Changing a nanobody against Shewanella Na(+)-translocating NADH-quinone reductase subunit B

A glutamate on a loop of this target, Shewanella Na(+)-translocating NADH-quinone reductase subunit B, meets all three CDRs of the starting nanobody. Around it lie more glutamates, a pair of histidines and strand backbone available for hydrogen bonds.

Target sequence: MTQQELIERFDAQTLAPTIINTADATHYLVGGEDELGNFYQLTAPNKRPLLYFSLDQAKTQLKQMGLTHAHFELCSAYDEMIGIEPQIADKSSIEIRF

Starting nanobody: QVQLVESGGGSVQAGGSLRLSCAASGSTSSIKAMGWFRQAPGKEREGVAALRTRSGRTYYADSVKGRFTVSLDNAKNTVYLQMNSLKPEDTALYYCAATTRFPSLYLDVETYAYWGQGTQVTVSA

In silico complex, binder last:
């Protein structure tokens, strides 16, 4: 999903701003999560995945998009794949402000 | 319209457990999130725990992580708060809350449009 598409969905309140740290903790994904738990990753205009190598880099991206908060999630080894599958109801998230 | 009714409050000694229930009625299929808030005397109401009703994703205040568990019974439209290892600092009036809009912040009072009347929890030393 492009930056503009994500901004529109955040404004429409159909996605929540979300940062995911991968299970190996090597990088972060930036995007939005819908009410069903589907994740829509921010991509470059050529649809290349955008990877971030610190929480500060991921926060900075969302801040440049006009956001002041996000949900932070840890990906389990089971959830390492891009496009996280709908999961069981016991996943928890951390609210962060910036 | 959504109506919320809390139950399960009471008095317990420190280290004890309580389970709060919040039954939702009315337009319950439109609820996007439910949460528990608390207000101690002389303090502002604060978020304790919340969940998204469709995905089941949960949120906890730092002060209750590992001790409290929020859960939902979809068949009964009832949210629960299991409170373990209770401390005197947990003494407060506990409120159930709900929203029909998809929120971006789950532990903020301003996120929720519907509120119960509250149930008292008292933890003695």

Numbering is sequential along each chain, with no antibody scheme. Every structure and every effect on binding described here is computed, and none is measured. Each candidate is built from and compared with the reference, the best design so far, which is initially the starting nanobody.

1. F102P, S104F and L105E, all in CDR3, make predicted binding much weaker. In the reference, F102 rests against target T14, L15, A16, D34 and E35, S104 hydrogen-bonds to target H69 and H71, and L105 lies against target H69 and R97. The candidate has no reliable placement, and the loss cannot be assigned to any one change.

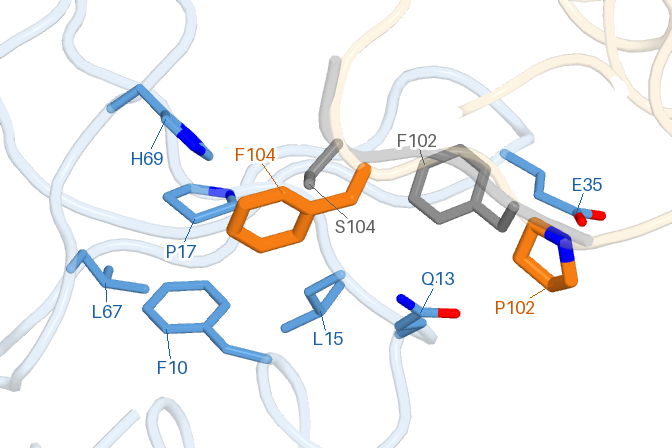
S104F and F102P with target Q13, L15, E35 and H69, showing old side chains in gray, new ones in orange and target residues in blue. These views use one predicted model apiece and draw its polar contacts as dashes; some don't hold up in repeat predictions, and the text doesn't count them.

2. With R54K and R57L in CDR2, computed binding goes down and the pose becomes uncertain. Lysine keeps the charge that R54 presents to target E35. Leucine cannot reproduce the salt bridges from R57 to target E33 and E73, a plausible cost, although the two changes are not separated here.

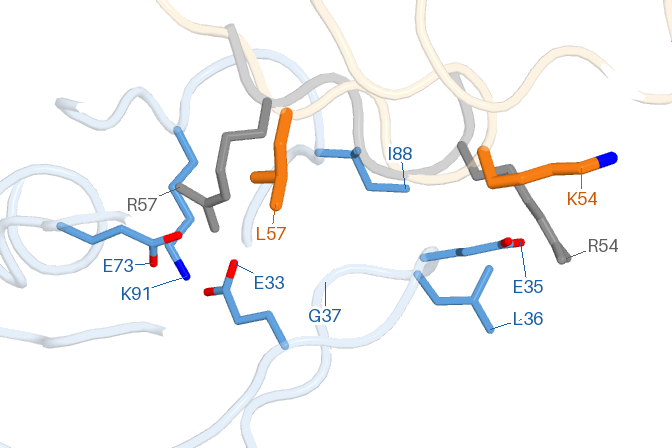
R57L and R54K with target E33, E35, L36, E73 and K91.

3. The candidate carrying R54Y, F102P and L105P comes out far behind in the prediction. It gives up the charge facing target E35 and replaces two hydrophobic CDR3 contacts with prolines, which also restrict the backbone. Any of these could contribute, and there is no dependable model of the complex to tell them apart.

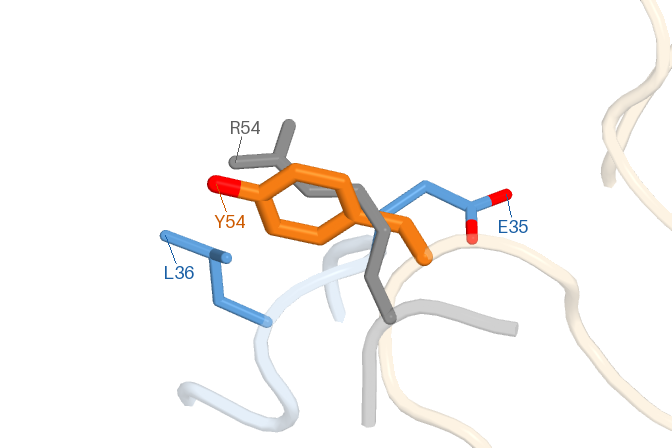
R54Y with target E35 and L36.

4. R54L alone leaves predicted binding about the same. Leucine still lies against target E35 and L36 but loses the salt bridge to E35, while binder R52 gains a hydrogen bond to the backbone of target D34. The charge at position 54 therefore seems dispensable. The reference keeps R54.

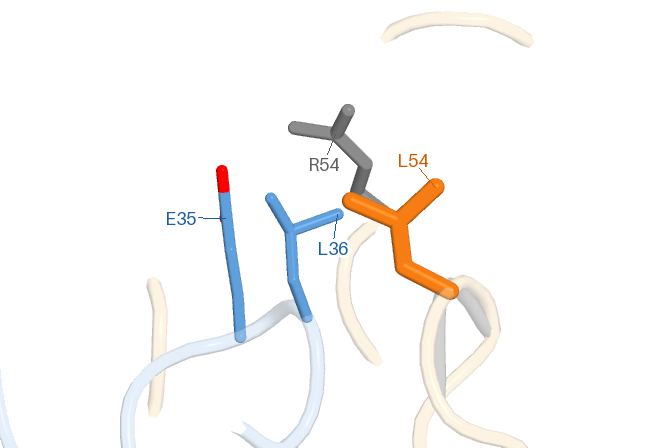
R54L with target E35 and L36.

5. With F102Y, S104Y and Y106L, the nanobody is predicted to bind more weakly. These changes add a hydroxyl to the ring at 102, put a bulky side chain where serine meets target H69, and remove the ring that rests on target H71. The model cannot place the candidate with confidence, so their separate effects are unknown.

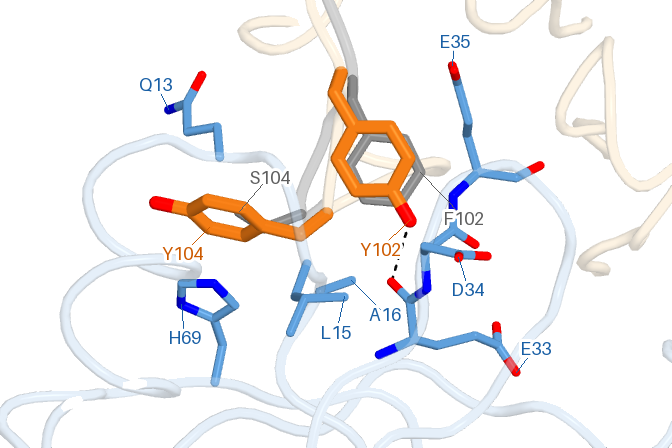
F102Y and S104Y with target L15, A16, E35 and H69.

6. Y59E in CDR2 makes predicted binding stronger. The tyrosine hydrogen-bonds to target H71 and lies across H71, S93 and E95. Glutamate keeps the bond to H71 and adds one to S93, which may outweigh its closeness to the like charge of E95. Binder S104 also trades packing against target H69 for a backbone hydrogen bond to it. This candidate becomes the reference.

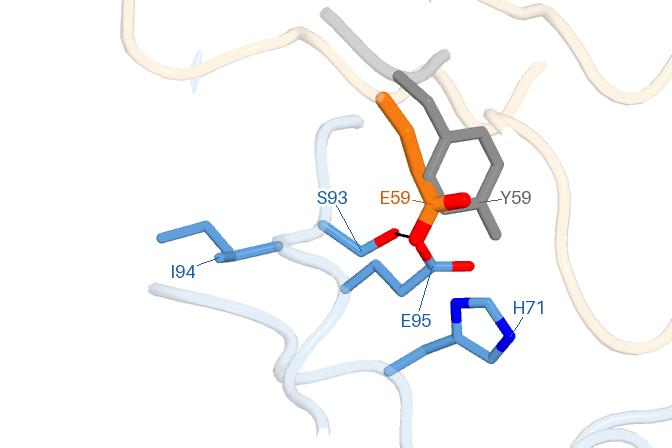
Y59E with target H71, S93 and E95.

7. R54K has essentially no effect on computed binding. Like arginine, lysine sits against target E35 and L36 and forms a salt bridge with E35. Since leucine is tolerated too, the nonpolar part of the side chain may matter more than its tip. The reference is unchanged.

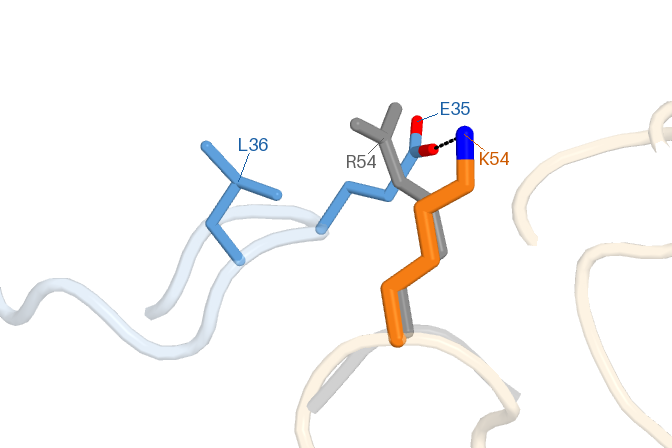
R54K with target E35 and L36.

8. After L105D, computed binding goes down sharply, and no trustworthy pose remains. In the current reference, L105 nestles against target H69 and E95. Aspartate removes that hydrophobic surface and would bring a negative charge close to E95. A need for leucine-like packing would also fit the earlier candidates containing L105E and L105P.

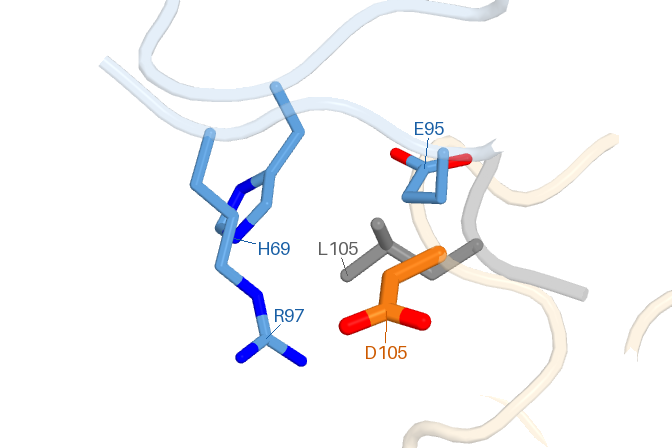
L105D with target H69, E95 and R97.

9. S55T is predicted to bind far more weakly. Binder S55 makes a backbone-to-backbone hydrogen bond with target E35, which threonine could in principle keep, so the contacts alone do not explain the result. The added methyl group may crowd the loop or alter its shape, but the pose is too uncertain to show this.

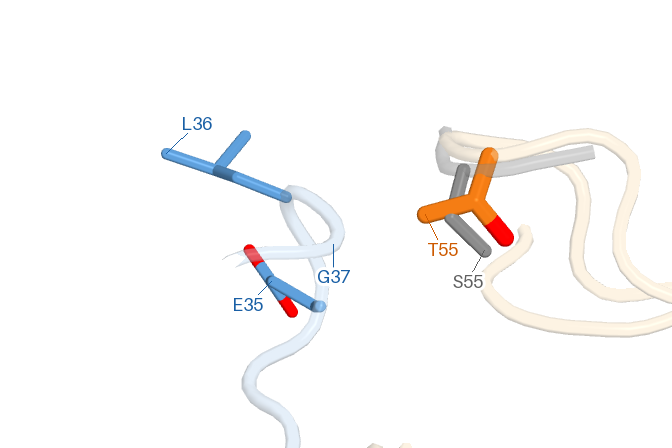
S55T with target E35, L36 and G37.

10. The S104D candidate comes out ahead in the prediction. Serine reaches target H69 with its side chain, but target H71 only through a backbone hydrogen bond. Aspartate keeps that bond, hydrogen-bonds to both histidines with its side chain, and fits against H69. A short carboxylate seems well suited to accepting bonds from the two rings. D104 joins E59 in the reference.

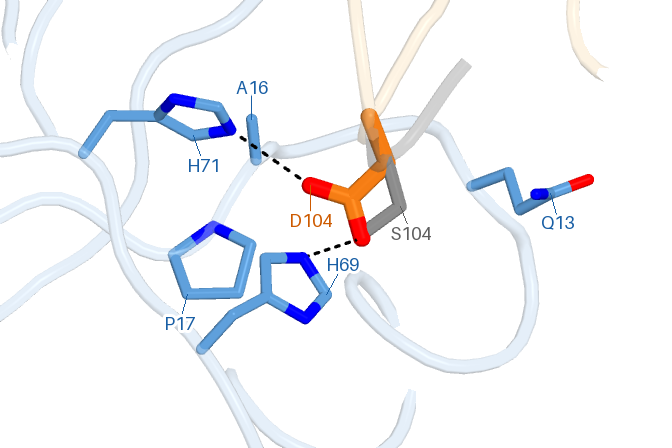
S104D with target A16, H69 and H71.

11. With F102Y alone, predicted binding is much weaker and the nanobody has no well-defined position. The phenylalanine ring sits between target T14, L15 and A16 on one loop and strand and D34 and E35 nearby. Tyrosine adds only a hydroxyl, which suggests that this space lacks either room or a partner for a polar tip.

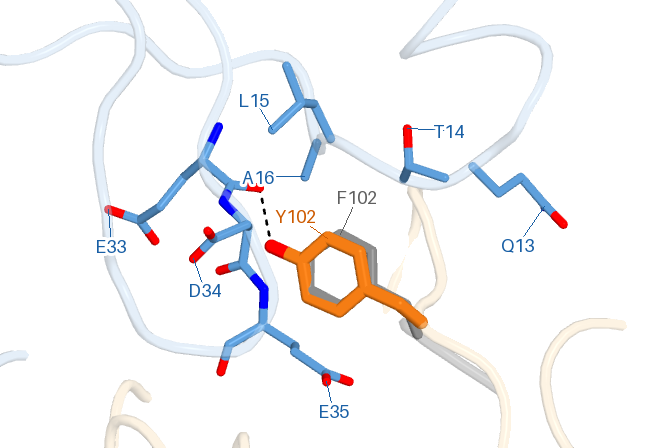
F102Y with target T14, L15, A16, D34 and E35.

12. R54K and T58S together raise computed binding. K54 keeps the arginine's contacts with target E35 and L36. S58 retains the backbone pairing with target K91 and S93, though a further hydrogen bond to the K91 backbone drops out, and binder F102 now also touches target Q13. R54K was neutral earlier, but T58S is not tested alone, and the contacts offer no clear explanation. Both changes pass into the reference.

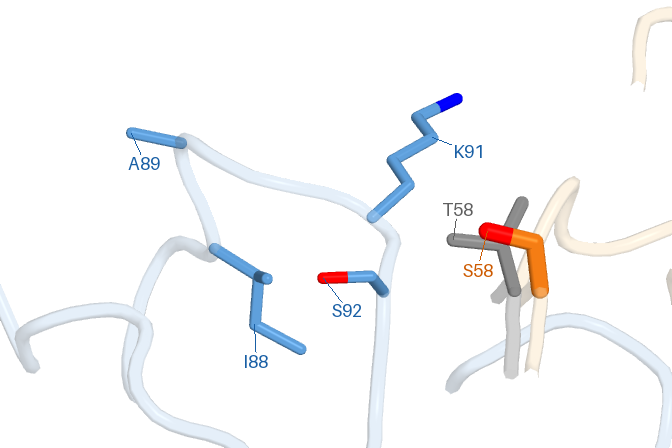
T58S with target I88, A89, K91 and S92.

13. S55Q, S58G and D104N put the candidate far behind in the prediction, without a credible pose. Glutamine enlarges the residue paired with the backbone of target E35, glycine may loosen the segment paired with target K91 and S93, and asparagine removes the charge facing target H69 and H71. Their individual shares are unknown.

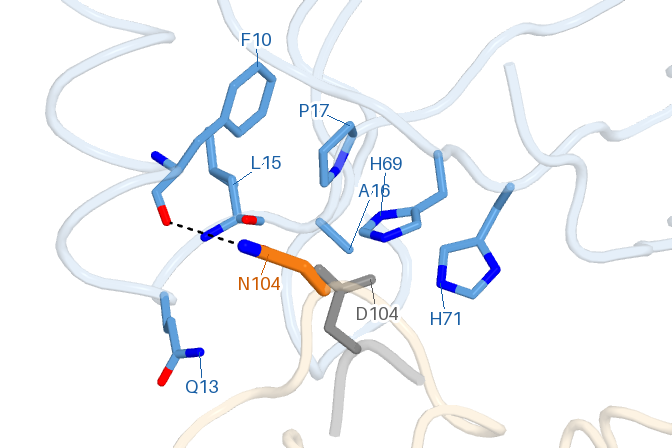
D104N with target A16, H69 and H71.

14. Predicted binding is much weaker with R52D, S55L and E59L. Binder R52 forms a salt bridge with target E33 and a hydrogen bond to target H71, whereas aspartate would face E33 with a like charge. Leucine adds bulk at 55, and at 59 it cannot make the side-chain bonds to target H71 and S93. These are inferences from the reference, because this candidate's placement is unreliable.

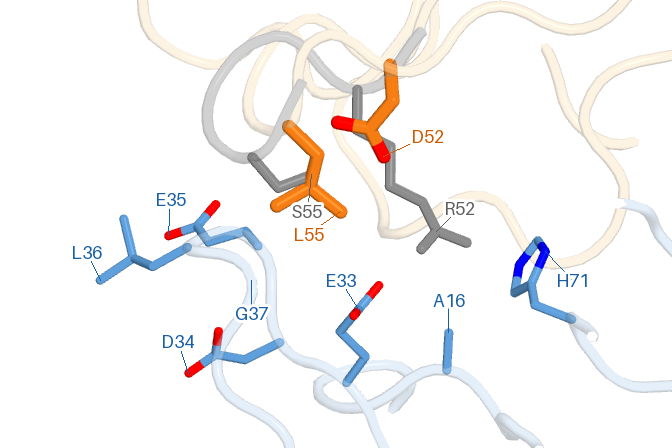
S55L and R52D with target E33, E35, L36 and H71.

15. D108E in CDR3 leaves computed binding roughly level. The longer acid still forms a salt bridge with target R97 and remains close to target E95, so either length seems to serve. Elsewhere, binder K54 loses its salt bridge to target E35. The reference keeps D108.

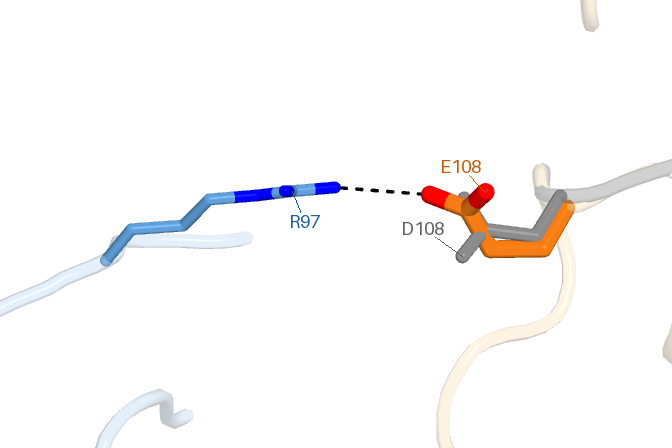
D108E with target R97.

16. With K32R, Y106I and D108E, the nanobody is predicted to bind more tightly. In CDR1, R32 keeps the lysine's packing and salt bridge with target E35, while E108 keeps the bridge to target R97. I106 gives up the tyrosine's contact with target H71 and finds no lasting replacement. Binder R57 and P103 gain packing against target E33 and E35 respectively, as E59 draws away from target E95 and F102 from target D34. D108E alone was neutral, but the contributions of the other changes cannot be separated. All three are carried forward.

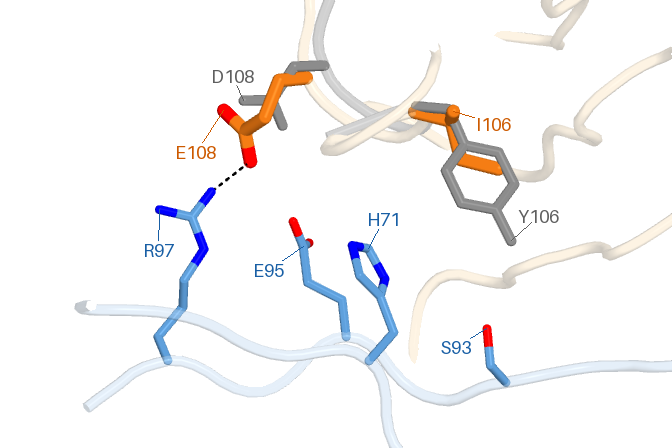
D108E and Y106I with target H71, E95 and R97.

This last reference is the best design overall. It carries K32R, R54K, T58S, Y59E, S104D, Y106I and D108E, has a confidently modelled interface, and is predicted to bind much more tightly than the starting nanobody.

Final nanobody: QVQLVESGGGSVQAGGSLRLSCAASGSTSSIRAMGWFRQAPGKEREGVAALRTKSGRSEYADSVKGRFTVSLDNAKNTVYLQMNSLKPEDTALYYCAATTRFPDLILEVETYAYWGQGTQVTVSA

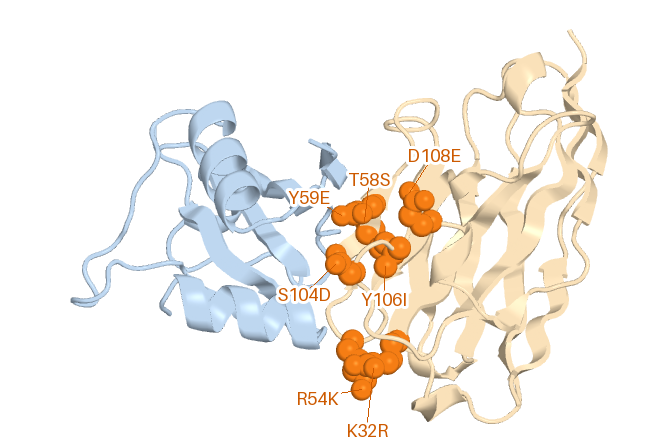
The whole final complex, with the target in pale blue, the binder in pale orange and the side chains that differ from the start as orange spheres.

For this target, the predictions favor a binder that offers acids to the histidines and bases to the glutamates. The clearest gains come from glutamate at binder position 59, bonding to target H71 and S93, and aspartate at 104, bonding to target H69 and H71. Arginines at 32, 52 and 57 pair with target E35, E33 and E73, although none of these positions is changed in isolation. Either acid at 108 can meet target R97.

The predictions also favor keeping phenylalanine at binder position 102 against target Q13 to A16, leucine at 105 against target H69 and E95, and serine at 55 beside the backbone of target E35. Position 58 pairs with the backbone of target K91 and S93 as serine or threonine. Position 54 accepts arginine, lysine or leucine, and 106 need not be aromatic. The changes to avoid are a hydroxyl on the ring at 102, an acid at 105 and anything larger than serine at 55.